# Designing a nanobody against an Aeromicrobium DUF4439 domain-containing protein

Target sequence: MNESEALRWRIWLELELEAVWLYPVIGARFDALHAAATAAHEEHSDLRDALVSVLADADIEPPGPLVSYEVGDLDSVEDAQDVAAGLEQRLCASIAALTGEVDGEERERVVRELRATAVRAASWGAAPQPFPGLG

Starting nanobody, numbered sequentially along the chain: QLQLVETGGGLVKPGGSLRLSCVVSGFSISTSYMAWVRQAPGKELEWVSDINQEEGSIYYADSVKGRFTISTDNAKNTLYLQMSSLKPEDTAVYYCARFVISVGYFESYWGQGTQVTVSS

In silico complex, binder last:
Amino acid sequence: MNESEALRWRIWLELELEAVWLYPVIGARFDALHAAATAAHEEHSDLRDALVSVLADADIEPPGPLVSYEVGDLDSVEDAQDVAAGLEQRLCASIAALTGEVDGEERERVVRELRATAVRAASWGAAPQPFPGLG
Amino acid sequence: QLQLVETGGGLVKPGGSLRLSCVVSGFSISTSYMAWVRQAPGKELEWVSDINQEEGSIYYADSVKGRFTISTDNAKNTLYLQMSSLKPEDTAVYYCARFVISVGYFESYWGQGTQVTVSS
Repeated sequence: MNESEALRWRIWLELELEAVWLYPVIGARFDALHAAATAAHEEHSDLRDALVSVLADADIEPPGPLVSYEVGDLDSVEDAQDVAAGLEQRLCASIAALTGEVDGEERERVVRELRATAVRAASWGAAPQPFPGLG
Repeated sequence: QLQLVETGGGLVKPGGSLRLSCVVSGFSISTSYMAWVRQAPGKELEWVSDINQEEGSIYYADSVKGRFTISTDNAKNTLYLQMSSLKPEDTAVYYCARFVISVGYFESYWGQGTQVTVSS
């Protein structure tokens, strides 16, 4: 694994760590978002574990979580949706950059995660019906 | 103004066929990452298919592979989804979407969707 690829895996993991922190906060503050936030938290927790393994297998020290993150306002359901959608969009950009660094089966797995993340970003902010039961 | 307008949805019996169209304006489909994404009642959004003409790549979800065909007509600035051997599980609102993705940048643009109902 070269330095360019390693940087892209690390940036992705840093964003996943932020997501793992964010979604429990959203779920605890807004009952209407609890189910969606729990699902997102589970997905991002799995991705965090997978990315830690990728870096560890390459003998690269994975980044750890921060104590907290500056995410903007979380004063309303709309704020929480905007913050979550923004983070998922940053994840999409990061994962897309990694697709240029990887080949074969690894690229196929990364592109699969990009699609899943793009759908999640839409569900939090871009889709006409972001979540079943919310609207 | 960017617009994506889906048409071609309707009611069809199992085993039937439909062709969805998405007419776009405000951008060229030939240089865009375009997708079909669906949402079944009470379910999450599901990525169905995409085409990136600049990379020469096409993707299909396993649930539709062999039954659905994505295509474009660049002269009409139109994206198509040819659906055949339709199943009740294909019942959903189908959205046409454009994705602009680069290092540090992600934007998505969505149509209003078209309803497909597969029922005996």

All structures and outcomes here are computed predictions that have not been tested by experiment.

## 1. What does F106P do in the binder's CDR3?

Predicted affinity is far lower, so the starting design remains the baseline. F106 rests against target C92, A93 and A118, whereas the proline candidate has no reliable modelled pose. Proline removes the aromatic ring and constrains the backbone, and either change could be responsible.

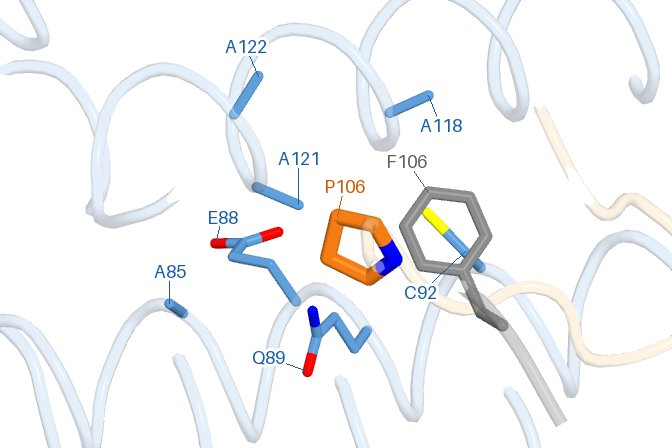
F106P is overlaid on the baseline pose, with the old side chain gray, the new one orange and target residues, including C92 and A118, blue. In every panel, a dashed line is a polar contact in that particular model; the discussion ignores those that don't recur across predictions.

## 2. How does Y33W in CDR1 fare?

This candidate is expected to be a stronger binder and becomes the baseline. Tyrosine only grazes target R115, while tryptophan packs against target L114. The larger ring system probably reaches hydrophobic surface that tyrosine leaves uncovered.

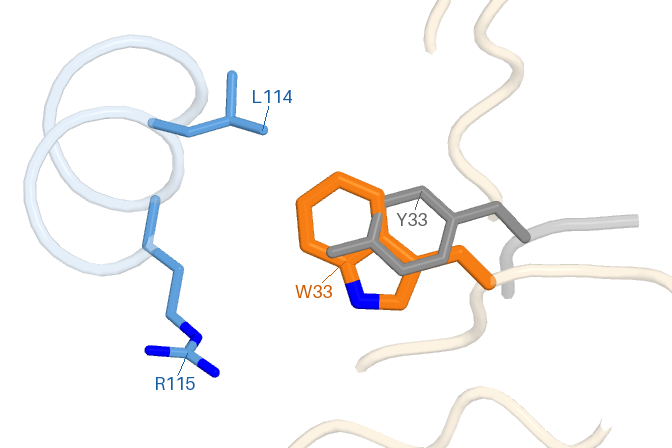
Y33W is shown with target L114 and R115.

## 3. What follows from E55Y in CDR2?

The substitution is predicted to be deleterious and is dropped. E55 forms a salt bridge with target R107, but tyrosine finds no lasting partner. Losing the charge pair is the likely cost.

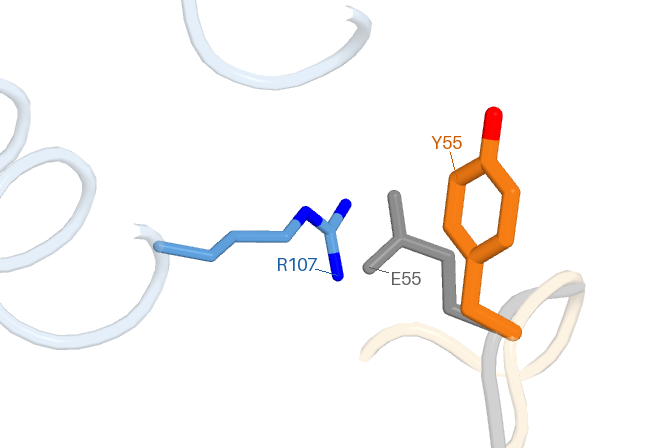
E55Y is shown beside target R107.

## 4. What is the effect of E107L in CDR3?

Predicted affinity is about the same, and the baseline keeps E107. The glutamate has no stable target contact, and leucine merely brushes target Q89 in a shifted pose. Neither side chain appears to contribute much.

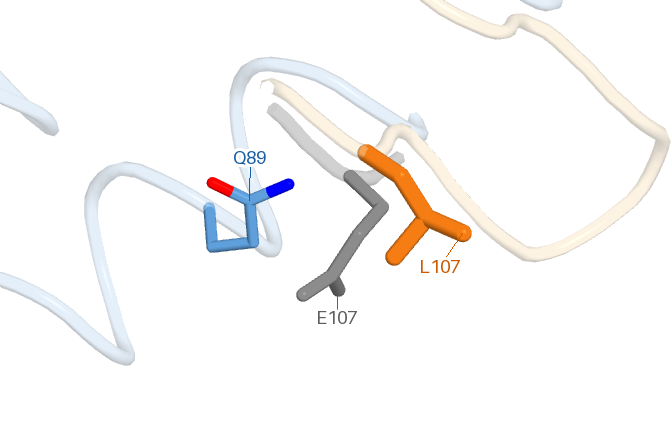
Binder substitution E107L appears with target Q89.

## 5. How does Y109F in CDR3 compare?

It is predicted to be neutral and is not carried forward. The pose moves, but neither ring holds a steady contact with the target, suggesting that the hydroxyl matters little in this baseline.

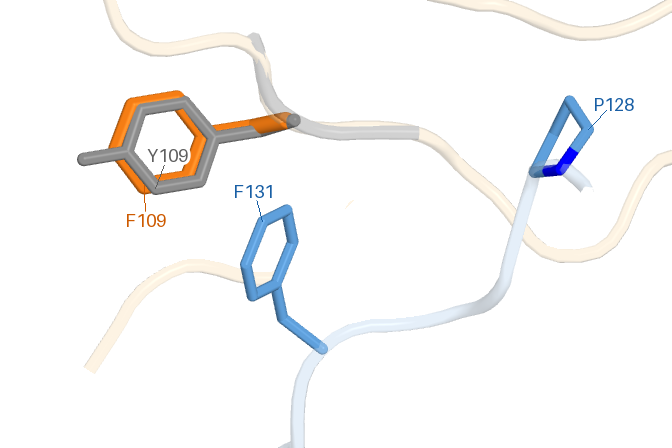
Y109F is drawn with target P128 and F131.

## 6. What does Y105D do in CDR3?

The candidate outperforms the baseline in silico and replaces it. Tyrosine lightly touches target A93, and after a shift in pose aspartate lightly touches both Q89 and A93. These marginal contacts do not explain the gain.

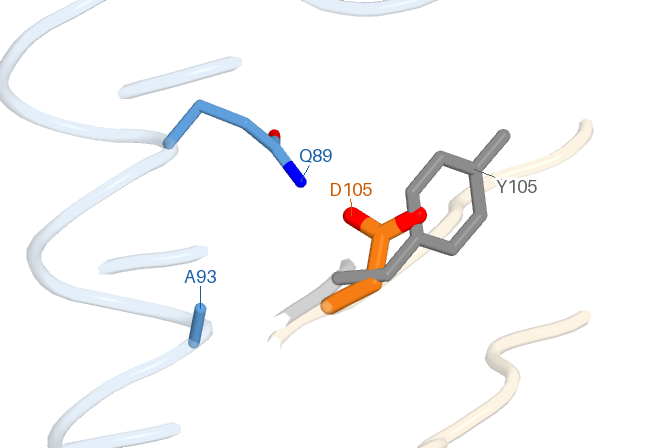
Y105D is shown with target Q89 and A93.

## 7. What happens with D50W in CDR2?

A much weaker binder is expected, so D50 stays. The aspartate makes a salt bridge with target R115, and with tryptophan the complex cannot be placed with confidence. The lost negative charge probably matters, and the added bulk may also interfere.

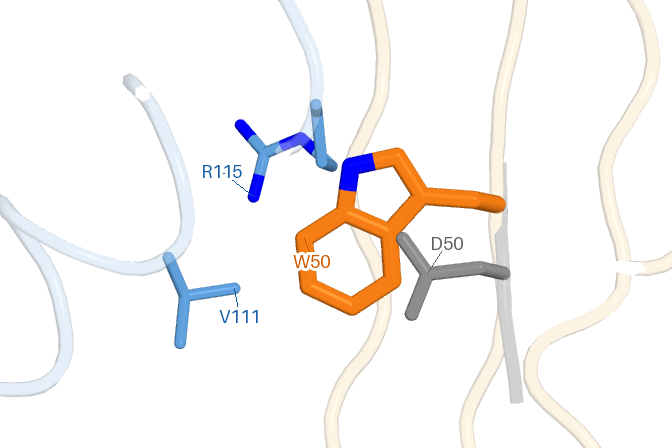
D50W appears alongside target V111 and R115.

## 8. How does W33L in CDR1 fare?

It underperforms by a wide margin in silico and is discarded. W33 lies against target L114, whereas leucine keeps no consistent contact and the pose changes. Hydrophobicity alone seems insufficient without the reach of tryptophan.

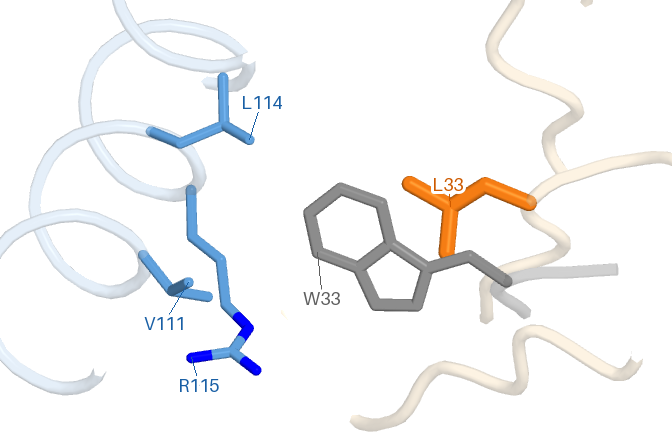
W33L is drawn with target V111, L114 and R115.

## 9. What follows from D50Q in CDR2?

Predicted affinity is far lower, and the baseline stands. The salt bridge to target R115 gives way to glancing contacts with V111 and R115. As the pose shifts, binder W47 gains packing against target A118, while binder L45 loses it against target A122. Both glutamine and tryptophan are uncharged, which points to charge as the feature needed here.

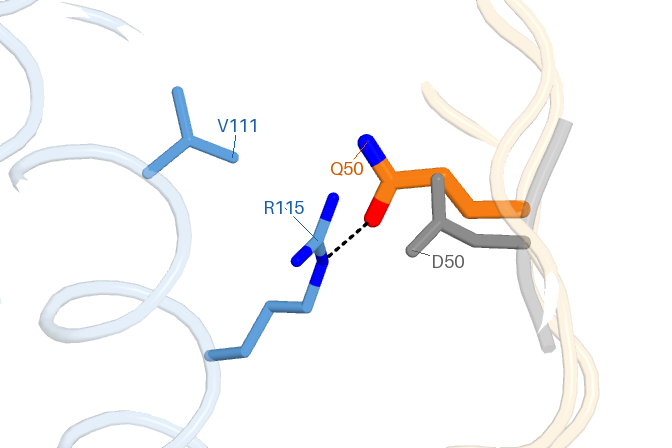
D50Q is shown with target V111 and R115.

## 10. What is the effect of F106Y in CDR3?

This substitution is predicted to be strongly deleterious and is not kept. In the current baseline, F106 nestles among target C92, A93, A96, L114 and A118 and has a backbone hydrogen bond to Q89. Tyrosine, in an altered pose, retains only C92 and A93. Its hydroxyl is probably hard to accommodate in this nonpolar patch.

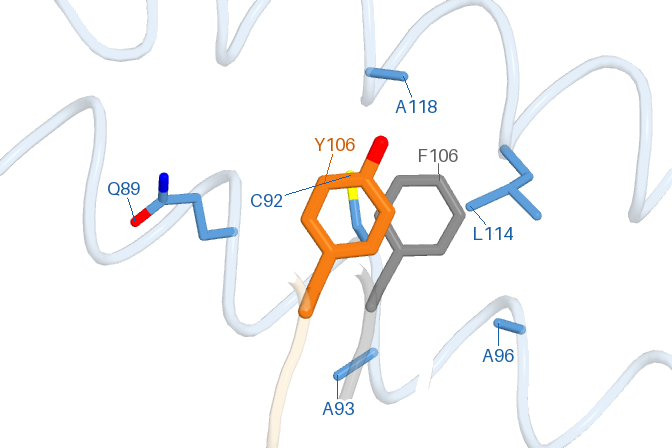
F106Y appears with target Q89, C92, A93, A96, L114 and A118.

## 11. How does Y59D in CDR2 compare?

Predicted affinity is higher, and Y59D joins Y33W/Y105D in the baseline. Tyrosine packs against target R115, while aspartate forms a salt bridge with it, plausibly reinforcing the one from binder D50.

The pose also adjusts. Binder W33 gains packing with target V111 and R115, and binder V37 with target V119. Binder W47 loses target V119, and binder F106 loses target A93 and the hydrogen bond to Q89. The benefit may therefore reflect this rearrangement as well as the new charge pair.

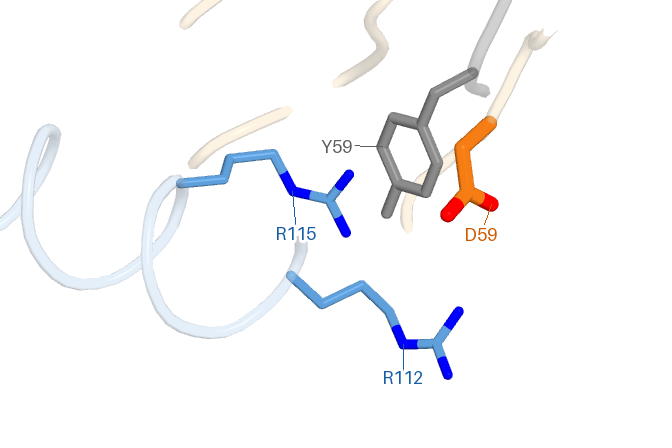
Y59D is drawn with target R112 and R115.

## 12. What happens with F106I in CDR3?

The candidate is expected to be a much weaker binder, so F106 is retained. Isoleucine still meets target C92, L114 and A118 but misses A96. In the shifted pose, binder W33 loses target L114 and binder I101 loses target A96, although binder L45 gains packing against target S123. A branched side chain apparently cannot stand in for the flat ring.

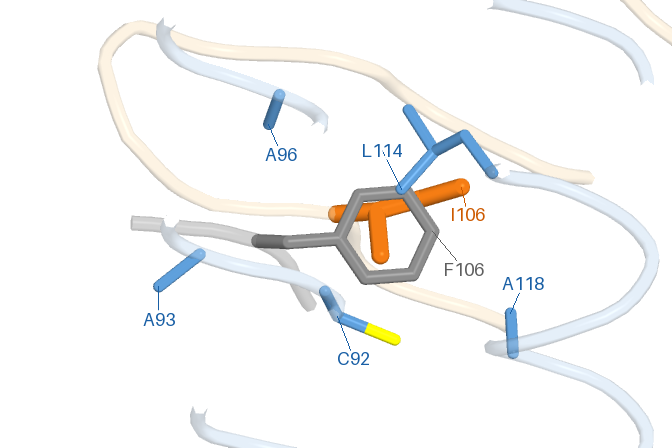
F106I is shown with target C92, A93, A96, L114 and A118.

## 13. What does F99L do in CDR3?

It greatly underperforms the baseline in silico and is set aside. F99 sits against target A118, a contact that leucine does not maintain. The pose moves, and other contacts disappear: binder W33 with target R115, binder V37 with target V119, and the backbone hydrogen bond between binder L45 and target S123. The ring may help seat the wider interface.

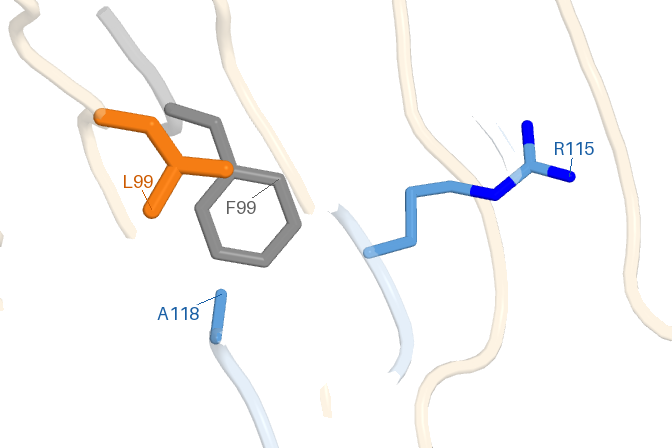
F99L appears beside target R115 and A118.

## 14. How does F99T in CDR3 fare?

Predicted affinity is far lower, leaving the baseline unchanged. With threonine in place of the ring that meets target A118, no dependable pose emerges. Together with F99L, this suggests that the position needs a large, perhaps specifically aromatic, side chain.

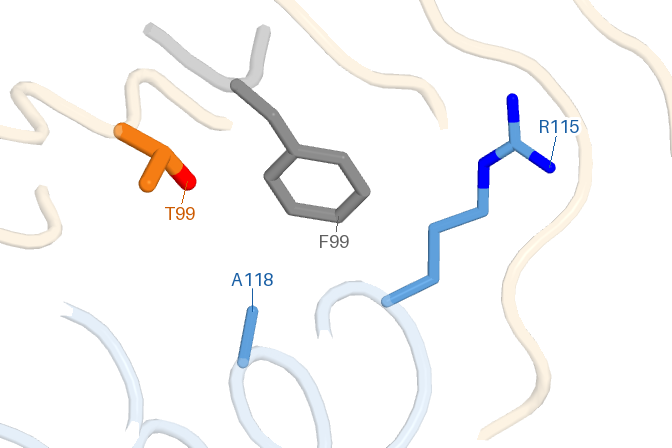
F99T is drawn with target R115 and A118.

## 15. What follows from I101S in CDR3?

A weaker binder is expected, and I101 stays. Isoleucine packs against target A96 and L114, which serine only skims. Binder F106 regains its backbone hydrogen bond to target Q89, while binder L45 loses its own to target S123. The small, polar serine probably covers the hydrophobic surface too poorly.

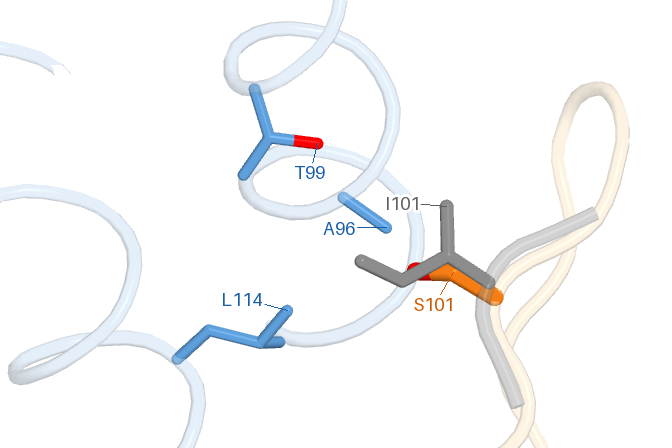
I101S is shown with target A96, T99 and L114.

## 16. What is the effect of I101F in CDR3?

The substitution is predicted to be strongly deleterious and is dropped. Phenylalanine keeps the contacts with target A96 and L114 and adds T99, so the contacts do not account for the result. The larger ring may fit awkwardly despite touching more of the target.

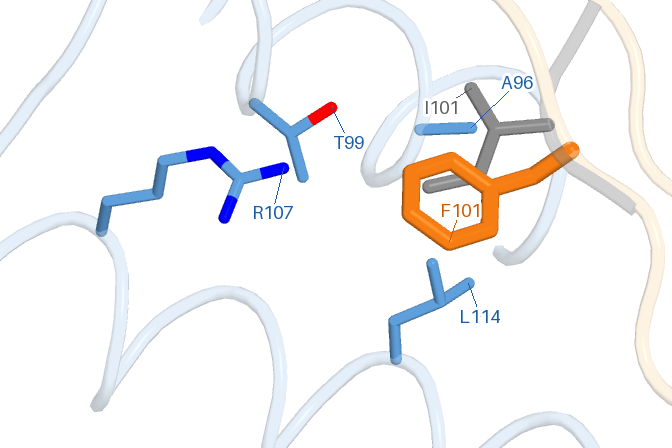
I101F appears with target A96, T99, R107 and L114.

## 17. How does W33F in CDR1 compare?

Predicted affinity is much lower, so W33 is kept. Tryptophan spans target V111, L114 and R115, while phenylalanine reaches only V111. Binder L45 also loses its backbone hydrogen bond to target S123, and binder F106 loses target A96. Since tyrosine, leucine and phenylalanine all trail tryptophan, its broad double ring seems to be what counts.

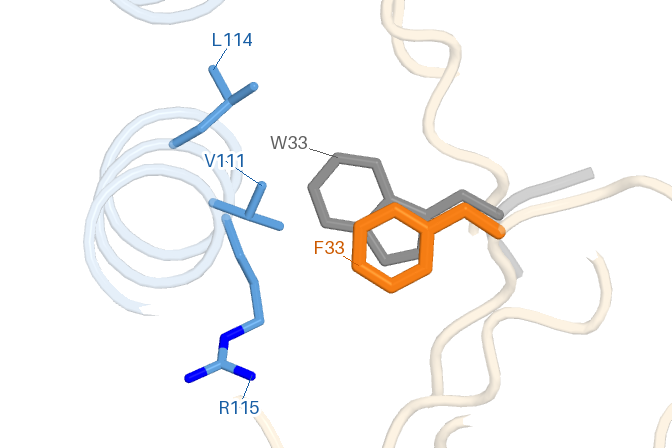
W33F is drawn with target V111, L114 and R115.

## The resulting design and the target's preferences

The best design overall is Y33W/Y59D/Y105D. It far outperforms the starting nanobody in silico, and its interface is modelled with confidence.

Its sequence: QLQLVETGGGLVKPGGSLRLSCVVSGFSISTSWMAWVRQAPGKELEWVSDINQEEGSIDYADSVKGRFTISTDNAKNTLYLQMSSLKPEDTAVYYCARFVISVGDFESYWGQGTQVTVSS

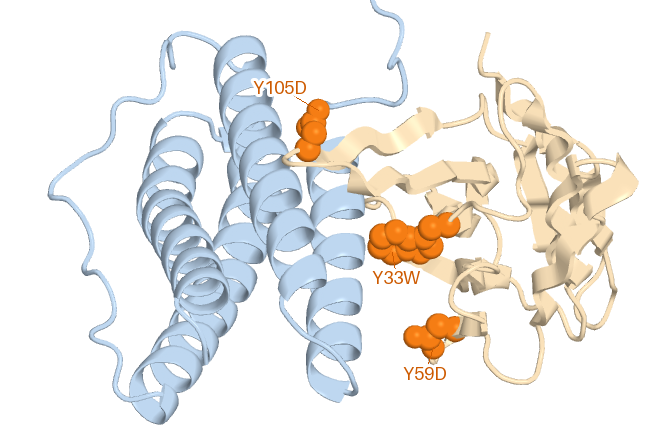
The whole complex shows the target in pale blue and the binder in pale orange, with the Y33W/Y59D/Y105D side chains as orange spheres.

The predictions favor closely fitted hydrophobic side chains over the helical surface formed by target C92, A96, V111, L114 and A118. On the binder, that means tryptophan at 33, phenylalanine at 99 and 106, and isoleucine at 101. Binder L2, V37, L45, W47, Y109 and W110 extend the modelled interface across target R115, V119, A122, S123, P128 and F131, though of these binder positions only 109 is varied.

They also favor acidic side chains facing the target's arginines: binder D50 and D59 for target R115, and binder E55 for target R107. Aspartate is preferred to tyrosine at binder position 105, for reasons that remain unclear.

For high predicted affinity, avoid neutralizing the salt-bridging acids, shrinking the side chains at 33 or 99, replacing I101 with something small and polar or large and aromatic, or altering F106, even by a single hydroxyl.